Side-chain replacements in a nanobody against a polyketide cyclase

The surface covered by this nanobody spanned strands, loops and a helical stretch of a polyketide cyclase from Nocardioidaceae, mixing nonpolar side chains with small polar and charged ones. All structures and outcomes here were computed rather than measured, with each effect resting on how a structure prediction model rated the interface.

Target sequence: MSFEYEHTVTTTATPGDVWALWSNVGCWHRWDPAVDQVAIEGHFGEGAAGTLVLTSGVEAPFILEIVEPCARYLDRVTLGDLVVRIDHQVKETAEGSEITVRTTIEGPAAEEVGPMVTADTPRALETLVAMAEKRP

Starting nanobody: EVQLLESGGGEVQPGGSLRLSCAASGFAVSTVYMNWYRQAPGKQREWVSTILPNGYTIYAESVKGRFTISRDNAKNTLYLQMSSLRAEDTAVYYCARVDEYVRSNHVWGQGTLVTVKP

Structure prediction before any mutation:
């Protein structure tokens, strides 16, 4: 069973401005309404493991599978028997940046849980962009 | 008024079983995320399990395969079936729901004590 979701936004912020927010896991709760708290073991890099405390109450382990500074990170989150991969990409444009978040969910009940897990993605990206645009 | 009341705690030998109940009033348990937490003496509160509105269940790794969360919508009651209990499962167990309007807030019960004798 699988579920896929994608959302794209544009911003006048640079990829570096966006990366500063993404690479600071302690601030994820400020732009992502699904996140209450995040802990990561060591630095924000490929293979780093961590734990998400979600506003639902769920505590989910994750691993950073891809980290390309100022361009992309992919976290693999274990949600019960589901594997959730959230691929975050930012690329430079003439007017700033384009941000795409692509979520893939694999496992039993993926199609039933997927809409619940991704419902807040557009609002999360809207807040992220607002925060990135306010950086000096 | 939203209220949660836990029951079913007690003393048990290692390897034993207990079933906790959480009677809810003021809302339907099937419409929100429902959680079990526990707090051992001197430790921070620890998430145990969640049941989603659609019935999907998620467990902390430390209890997976030993604990089962469930609900009875007609009785408006949440359950935690605990088996293969260990000394480290000794804690006060709480049920909780997410507040639909302020998602960072939870509504908590008073808790029920589970003691696994060494």
């Amino acid at each position: 069973m699988s579920f896929e979701y994608e959302h794209t936004v544009t911003t006048t912020a640079t990829p570096g401005d966006v990366w500063a927010l993404w690479s600071n896991v302690g601030c994820w709760h400020r732009w992502d309404p699904a996140v209450d708290q995040v802990a990561i073991e060591g630095h924000f890099g490929e293979g780093a493991a961590g734990t998400l405390v979600l506003t639902s109450g769920v505590e989910a382990p994750f691993i950073l599978e891809i980290v390309e500074p100022c361009a992309r990170y992919l976290d693999r989150v274990t949600l019960g028997d589901l594997v959730v991969r959230i691929d975050h990409q930012v690329k430079e444009t003439a007017e700033g940046s384009e941000i795409t978040v692509r979520t893939t969910i694999e496992g039993p009940a993926a199609e039933e849980v997927g809409p619940m897990v991704t419902a807040d993605t557009p609002r999360a990206l809207e807040t992220l962009v607002a925060m990135a645009e306010k950086r000096p | 008024e939203v209220q949660l009341l836990e029951s079913g705690g007690g003393e048990v030998q290692p390897g034993g079983s207990l079933r906790l109940s959480c009677a809810a009033s003021g809302f339907a348990v099937s419409t929100v995320y429902m959680n079990w937490y526990r707090q051992a003496p001197g430790k921070q509160r620890e998430w145990v399990s969640t049941i989603l509105p659609n019935g999907y269940t998620i467990y902390a790794e430390s209890v997976k395969g030993r604990f089962t969360i469930s609900r009875d919508n007609a009785k408006n009651t949440l359950y935690l079936q605990m088996s293969s209990l260990r000394a480290e499962d000794t804690a006060v167990y709480y049920c909780a729901r997410v507040d639909e309007y302020v998602r960072s807030n939870h509504v908590w019960g008073q808790g029920t004590l589970v003691t696994v004798k060494p």

Residues are numbered sequentially along each chain, not by an antibody scheme. Each variant was built on and compared with the best design so far, called the current lead.

The first variant combined Y56F and I58V in the binder's CDR2 loop. Tyr56 had rested against the target's Leu82, Ala109 and Val113, and Ile58 against the target's Val58 and Leu79. The pair underperformed in silico. No reliable pose emerged, and the loss of a hydroxyl could not be separated from that of a methyl group.

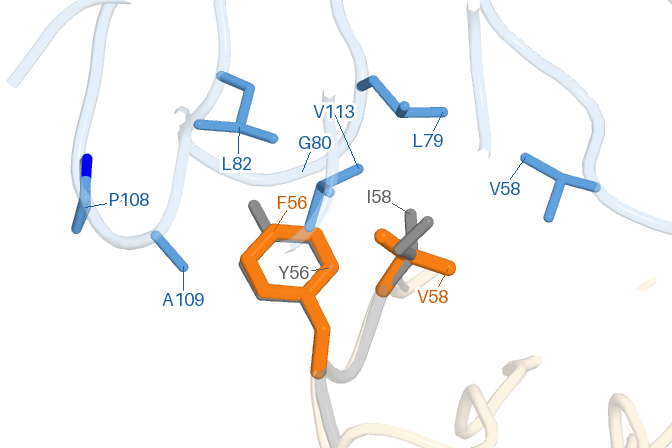
Y56F and I58V laid onto the earlier pose, with old side chains gray, new ones orange, and target residues including Val58, Leu79 and Leu82 blue. The close-ups each come from a single predicted structure, whose polar contacts are dashed; the discussion ignores those that don't recur across predictions.

In CDR1, Y33L replaced a tyrosine that lay against the target's Ser56. The variant scored about level with the current lead and was not kept. Leucine still touched Ser56, suggesting that this contact did not need a ring. In the binder's framework, Trp47 gained contact with the target's Gly57, while Tyr37 lost its hydrogen bond to that glycine's backbone.

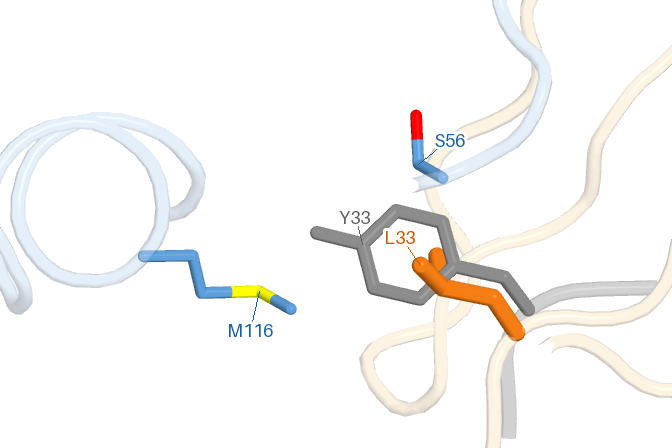
Y33L beside the target's Ser56 and Met116.

R103K changed a CDR3 arginine that only grazed the target's Thr55. This variant was a better predicted binder and became the current lead. Lys103 formed a salt bridge with the target's Asp36. Since arginine is also positive, the benefit probably lay in how lysine's smaller charged tip fitted beside the carboxylate.

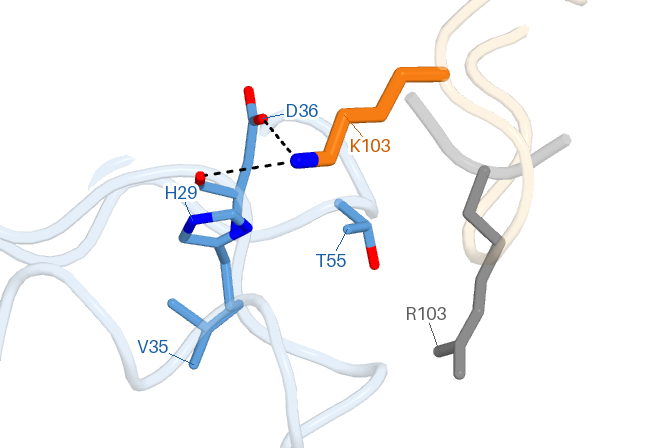
R103K near the target's Asp36 and Thr55, with the old binder laid onto the new pose.

Next, P53L was paired with K103R. In the binder, Pro53 of CDR2 had touched the target's Met116, and Lys103 had held the bridge to Asp36. The variant came out far behind in the prediction. Leu53 met the target's Glu112, making a backbone hydrogen bond, and Arg103 bonded to the backbone of the target's Pro33. However, Arg103 also sat near the target's like-charged Arg123, the salt bridge was gone, and binder Tyr56 lost a hydrogen bond to the target's Leu79 backbone. Any of these might have contributed.

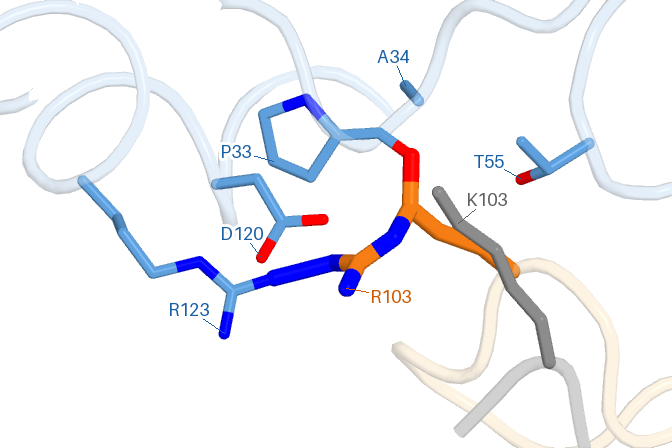
K103R near the target's Pro33 and Arg123, with the old binder laid onto the new pose.

P53A put a small side chain in place of the binder's proline against target Met116. It scored far below the current lead, and its placement was uncertain. Proline restricts the backbone, so it may have been holding CDR2 in shape as well as making contact.

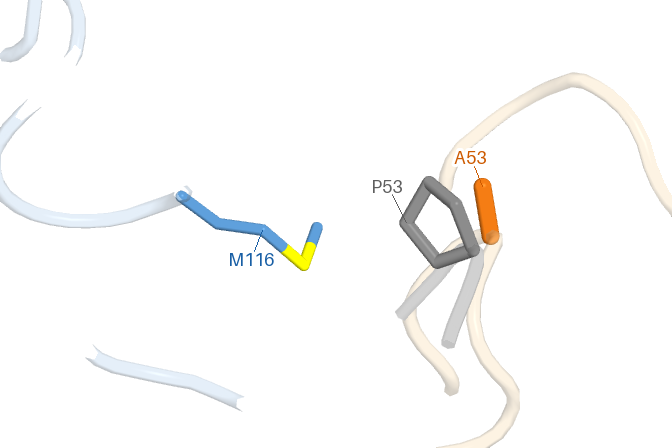
P53A next to the target's Met116.

N35H in CDR1 came together with V98P in CDR3. Asn35 had hydrogen-bonded to the backbone of the target's Ser56, and Val98 had leaned on the same serine. The result was a much poorer predicted binder. With no dependable pose, neither replacement could be singled out.

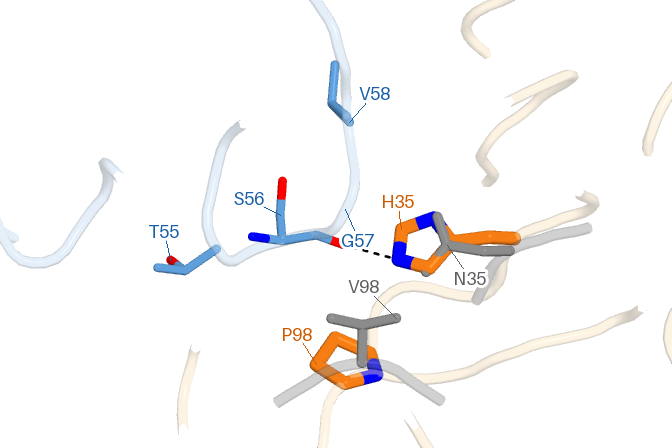
N35H and V98P around target residues Thr55 to Val58.

N35H was then tried alone, again replacing the binder's hydrogen-bond partner for target Ser56. It underperformed heavily in silico and could not be placed with confidence. Histidine was therefore enough for a large loss, perhaps because its bulkier ring could not reproduce the amide's geometry. The effect of V98P remained unknown.

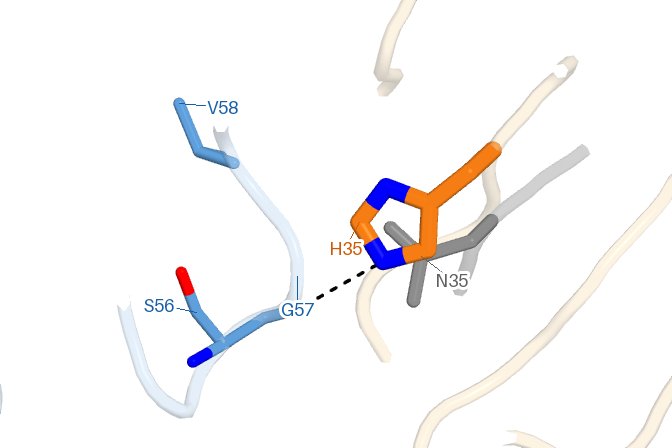
N35H with the target's Ser56, Gly57 and Val58.

Y56F on its own removed the hydroxyl from binder Tyr56. In the current lead, this residue hydrogen-bonded to the backbone of the target's Leu79 and Asp81 and touched Leu82, Ala109 and Val113. The variant came out behind in the prediction. Phenylalanine kept the nonpolar contacts but not the hydrogen bonds, the likely cause of the drop. Binder Asn54 also lost contact with the target's Met116.

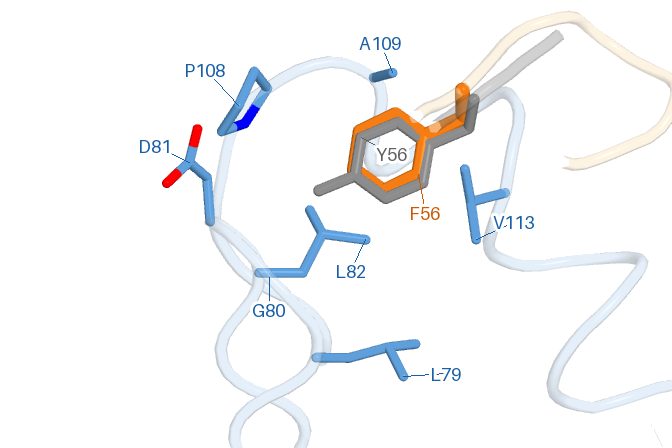
Y56F among the target's Leu79, Asp81, Leu82, Ala109 and Val113.

P53L, now by itself, put leucine where the binder's proline met target Met116. It scored far below the current lead, without a trustworthy pose. That both alanine and leucine fared badly suggested that proline's backbone constraint mattered more than side-chain size.

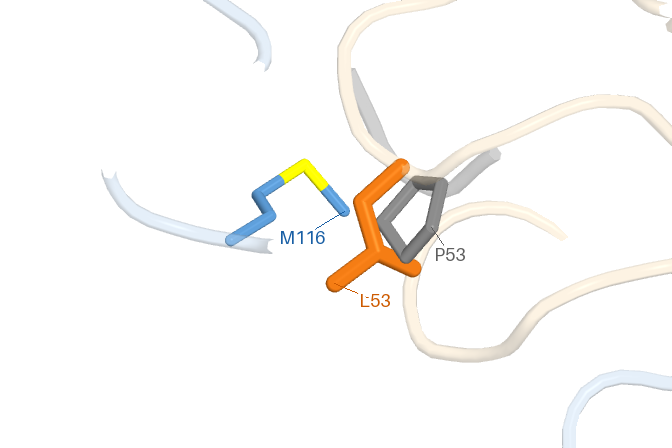
P53L laid onto the earlier pose beside the target's Met116.

K103Y exchanged the CDR3 lysine paired with target Asp36 for an aromatic residue. This was a far poorer predicted binder, and its position on the target was unresolved. Neutral tyrosine cannot form a salt bridge, which plausibly accounted for part of the loss.

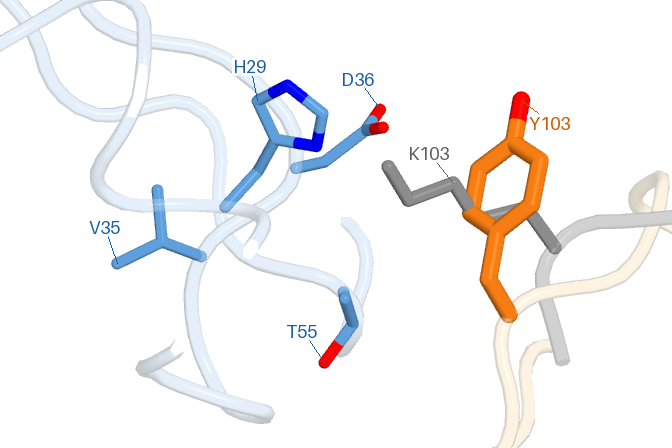
K103Y near the target's Asp36 and Thr55.

With T50M, a longer side chain replaced the CDR2 threonine that sat against the target's Val58. The variant fell far behind in the prediction. No convincing pose was available to explain why, though methionine may have been too long for the space.

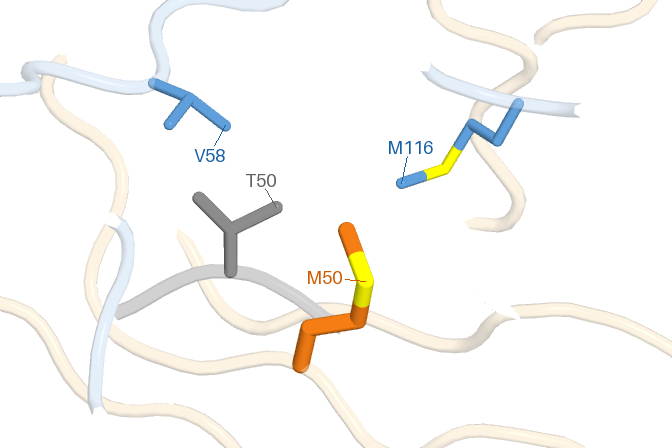
T50M with the target's Val58 and Met116.

Y56N replaced the binder tyrosine that bonded to the target's Leu79 and Asp81 backbone and covered Leu82, Ala109 and Val113. It underperformed by a wide margin in silico, with no settled pose. Asparagine fared worse than phenylalanine had, suggesting that the ring's reach and packing counted alongside the hydroxyl.

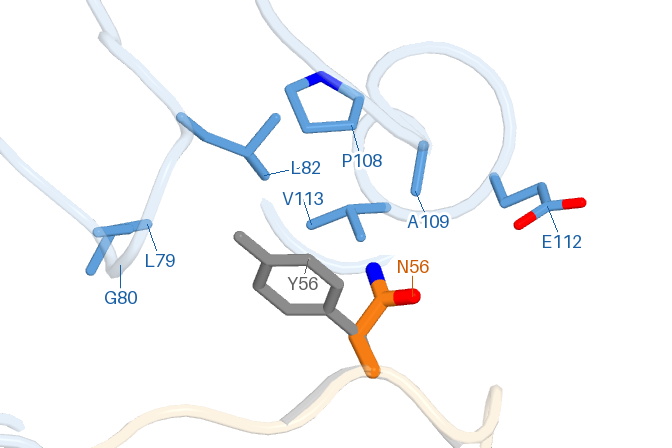
Y56N laid onto the earlier pose near the target's Leu79, Leu82, Ala109 and Val113.

K103F put phenylalanine in place of the binder lysine that bridged to target Asp36. The variant scored below the current lead. Phe103 merely brushed the target's Thr55, again pointing to the value of the salt bridge. The contacts did not explain why tyrosine had cost more.

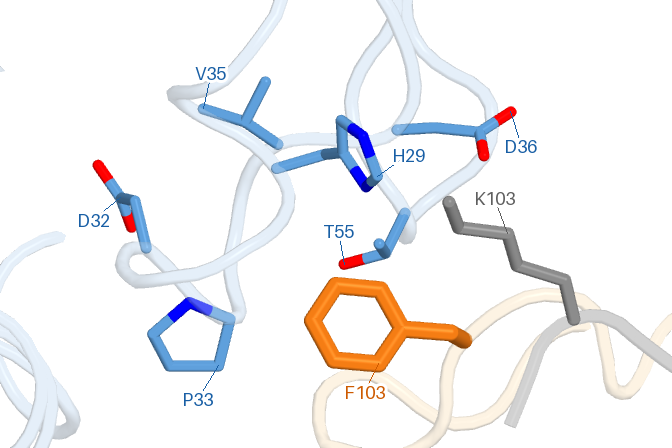
K103F near the target's Pro33, Asp36 and Thr55.

N54I changed a CDR2 asparagine that rested on the target's Met116. The variant came out far ahead in the prediction and became the current lead, retaining Lys103. Ile54 lay against the target's Glu112, Val113 and Met116, and binder Tyr56 gained a hydrogen bond to the target's Leu82 backbone. A branched hydrocarbon probably suited this largely nonpolar helix face better than an amide, which is costly to take out of water.

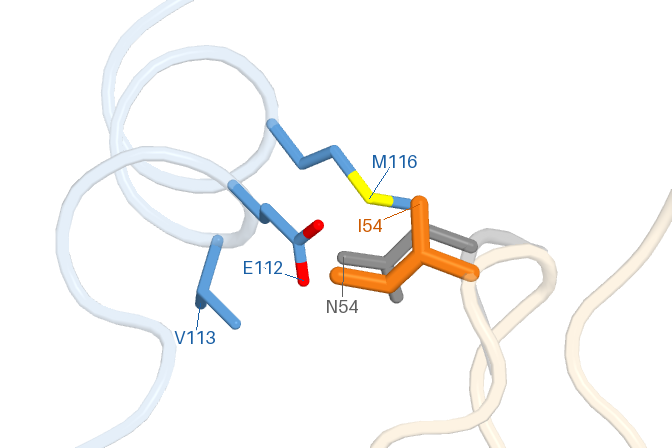
N54I beside the target's Glu112, Val113 and Met116.

L52F and I58V were made together in CDR2. Leu52 had touched the target's Met116, and Ile58 the target's Val58, Leu79 and Gly80. The pair outperformed the current lead in silico, and both were kept. Phe52 reached Leu79 as well as Met116, while the binder's new valine gave up Leu79 and kept its other contacts. The larger ring may have complemented the smaller valine, but neither replacement was tested alone.

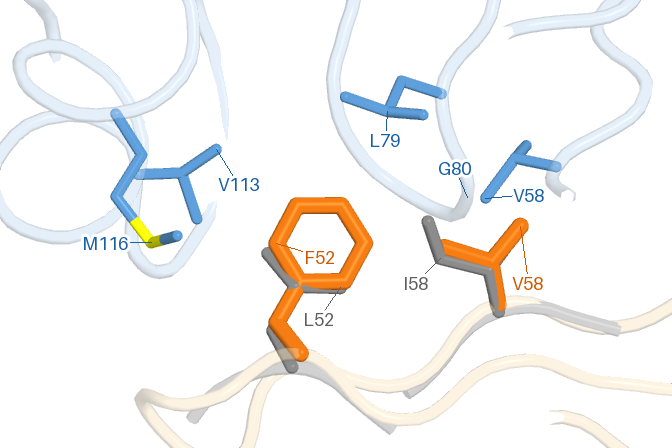
L52F and I58V among the target's Val58, Leu79, Gly80 and Met116.

The best design overall thus carried L52F, N54I, I58V and R103K. It was a far better predicted binder than the start, with a confidently modelled interface.

Final nanobody: EVQLLESGGGEVQPGGSLRLSCAASGFAVSTVYMNWYRQAPGKQREWVSTIFPIGYTVYAESVKGRFTISRDNAKNTLYLQMSSLRAEDTAVYYCARVDEYVKSNHVWGQGTLVTVKP

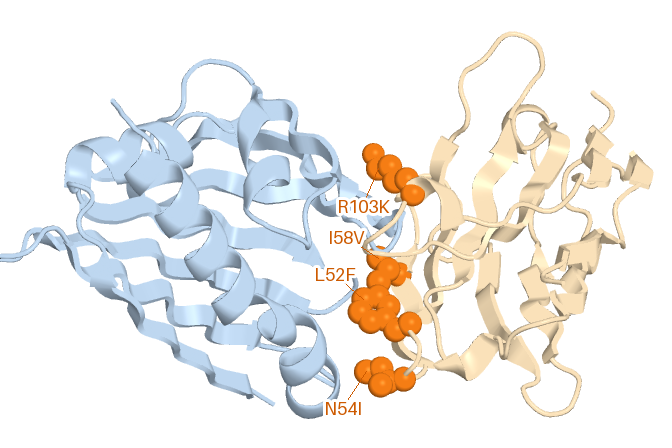
The final complex, with the target pale blue, the binder pale orange, and side chains that differ from the start as orange spheres.

Against this target, the predictions favored a largely nonpolar CDR2 over the patch formed by the target's Leu79, Leu82, Val113 and Met116. On the binder, that meant proline at 53, a branched hydrophobic isoleucine at 54, and phenylalanine at 52 paired with valine at 58. Position 56 did best with tyrosine, which offered both a ring for packing and a hydroxyl for bonding to the target's backbone. Compact residues were preferred at 35 and 50, where asparagine and threonine met the target's Ser56 and Val58, and lysine was preferred at 103, opposite the target's Asp36.

The predictions argued against alanine or leucine at binder position 53, phenylalanine or asparagine at 56, and the bulkier histidine at 35 or methionine at 50. At 103 they disfavored aromatic residues, and even arginine, despite its charge, did not match lysine.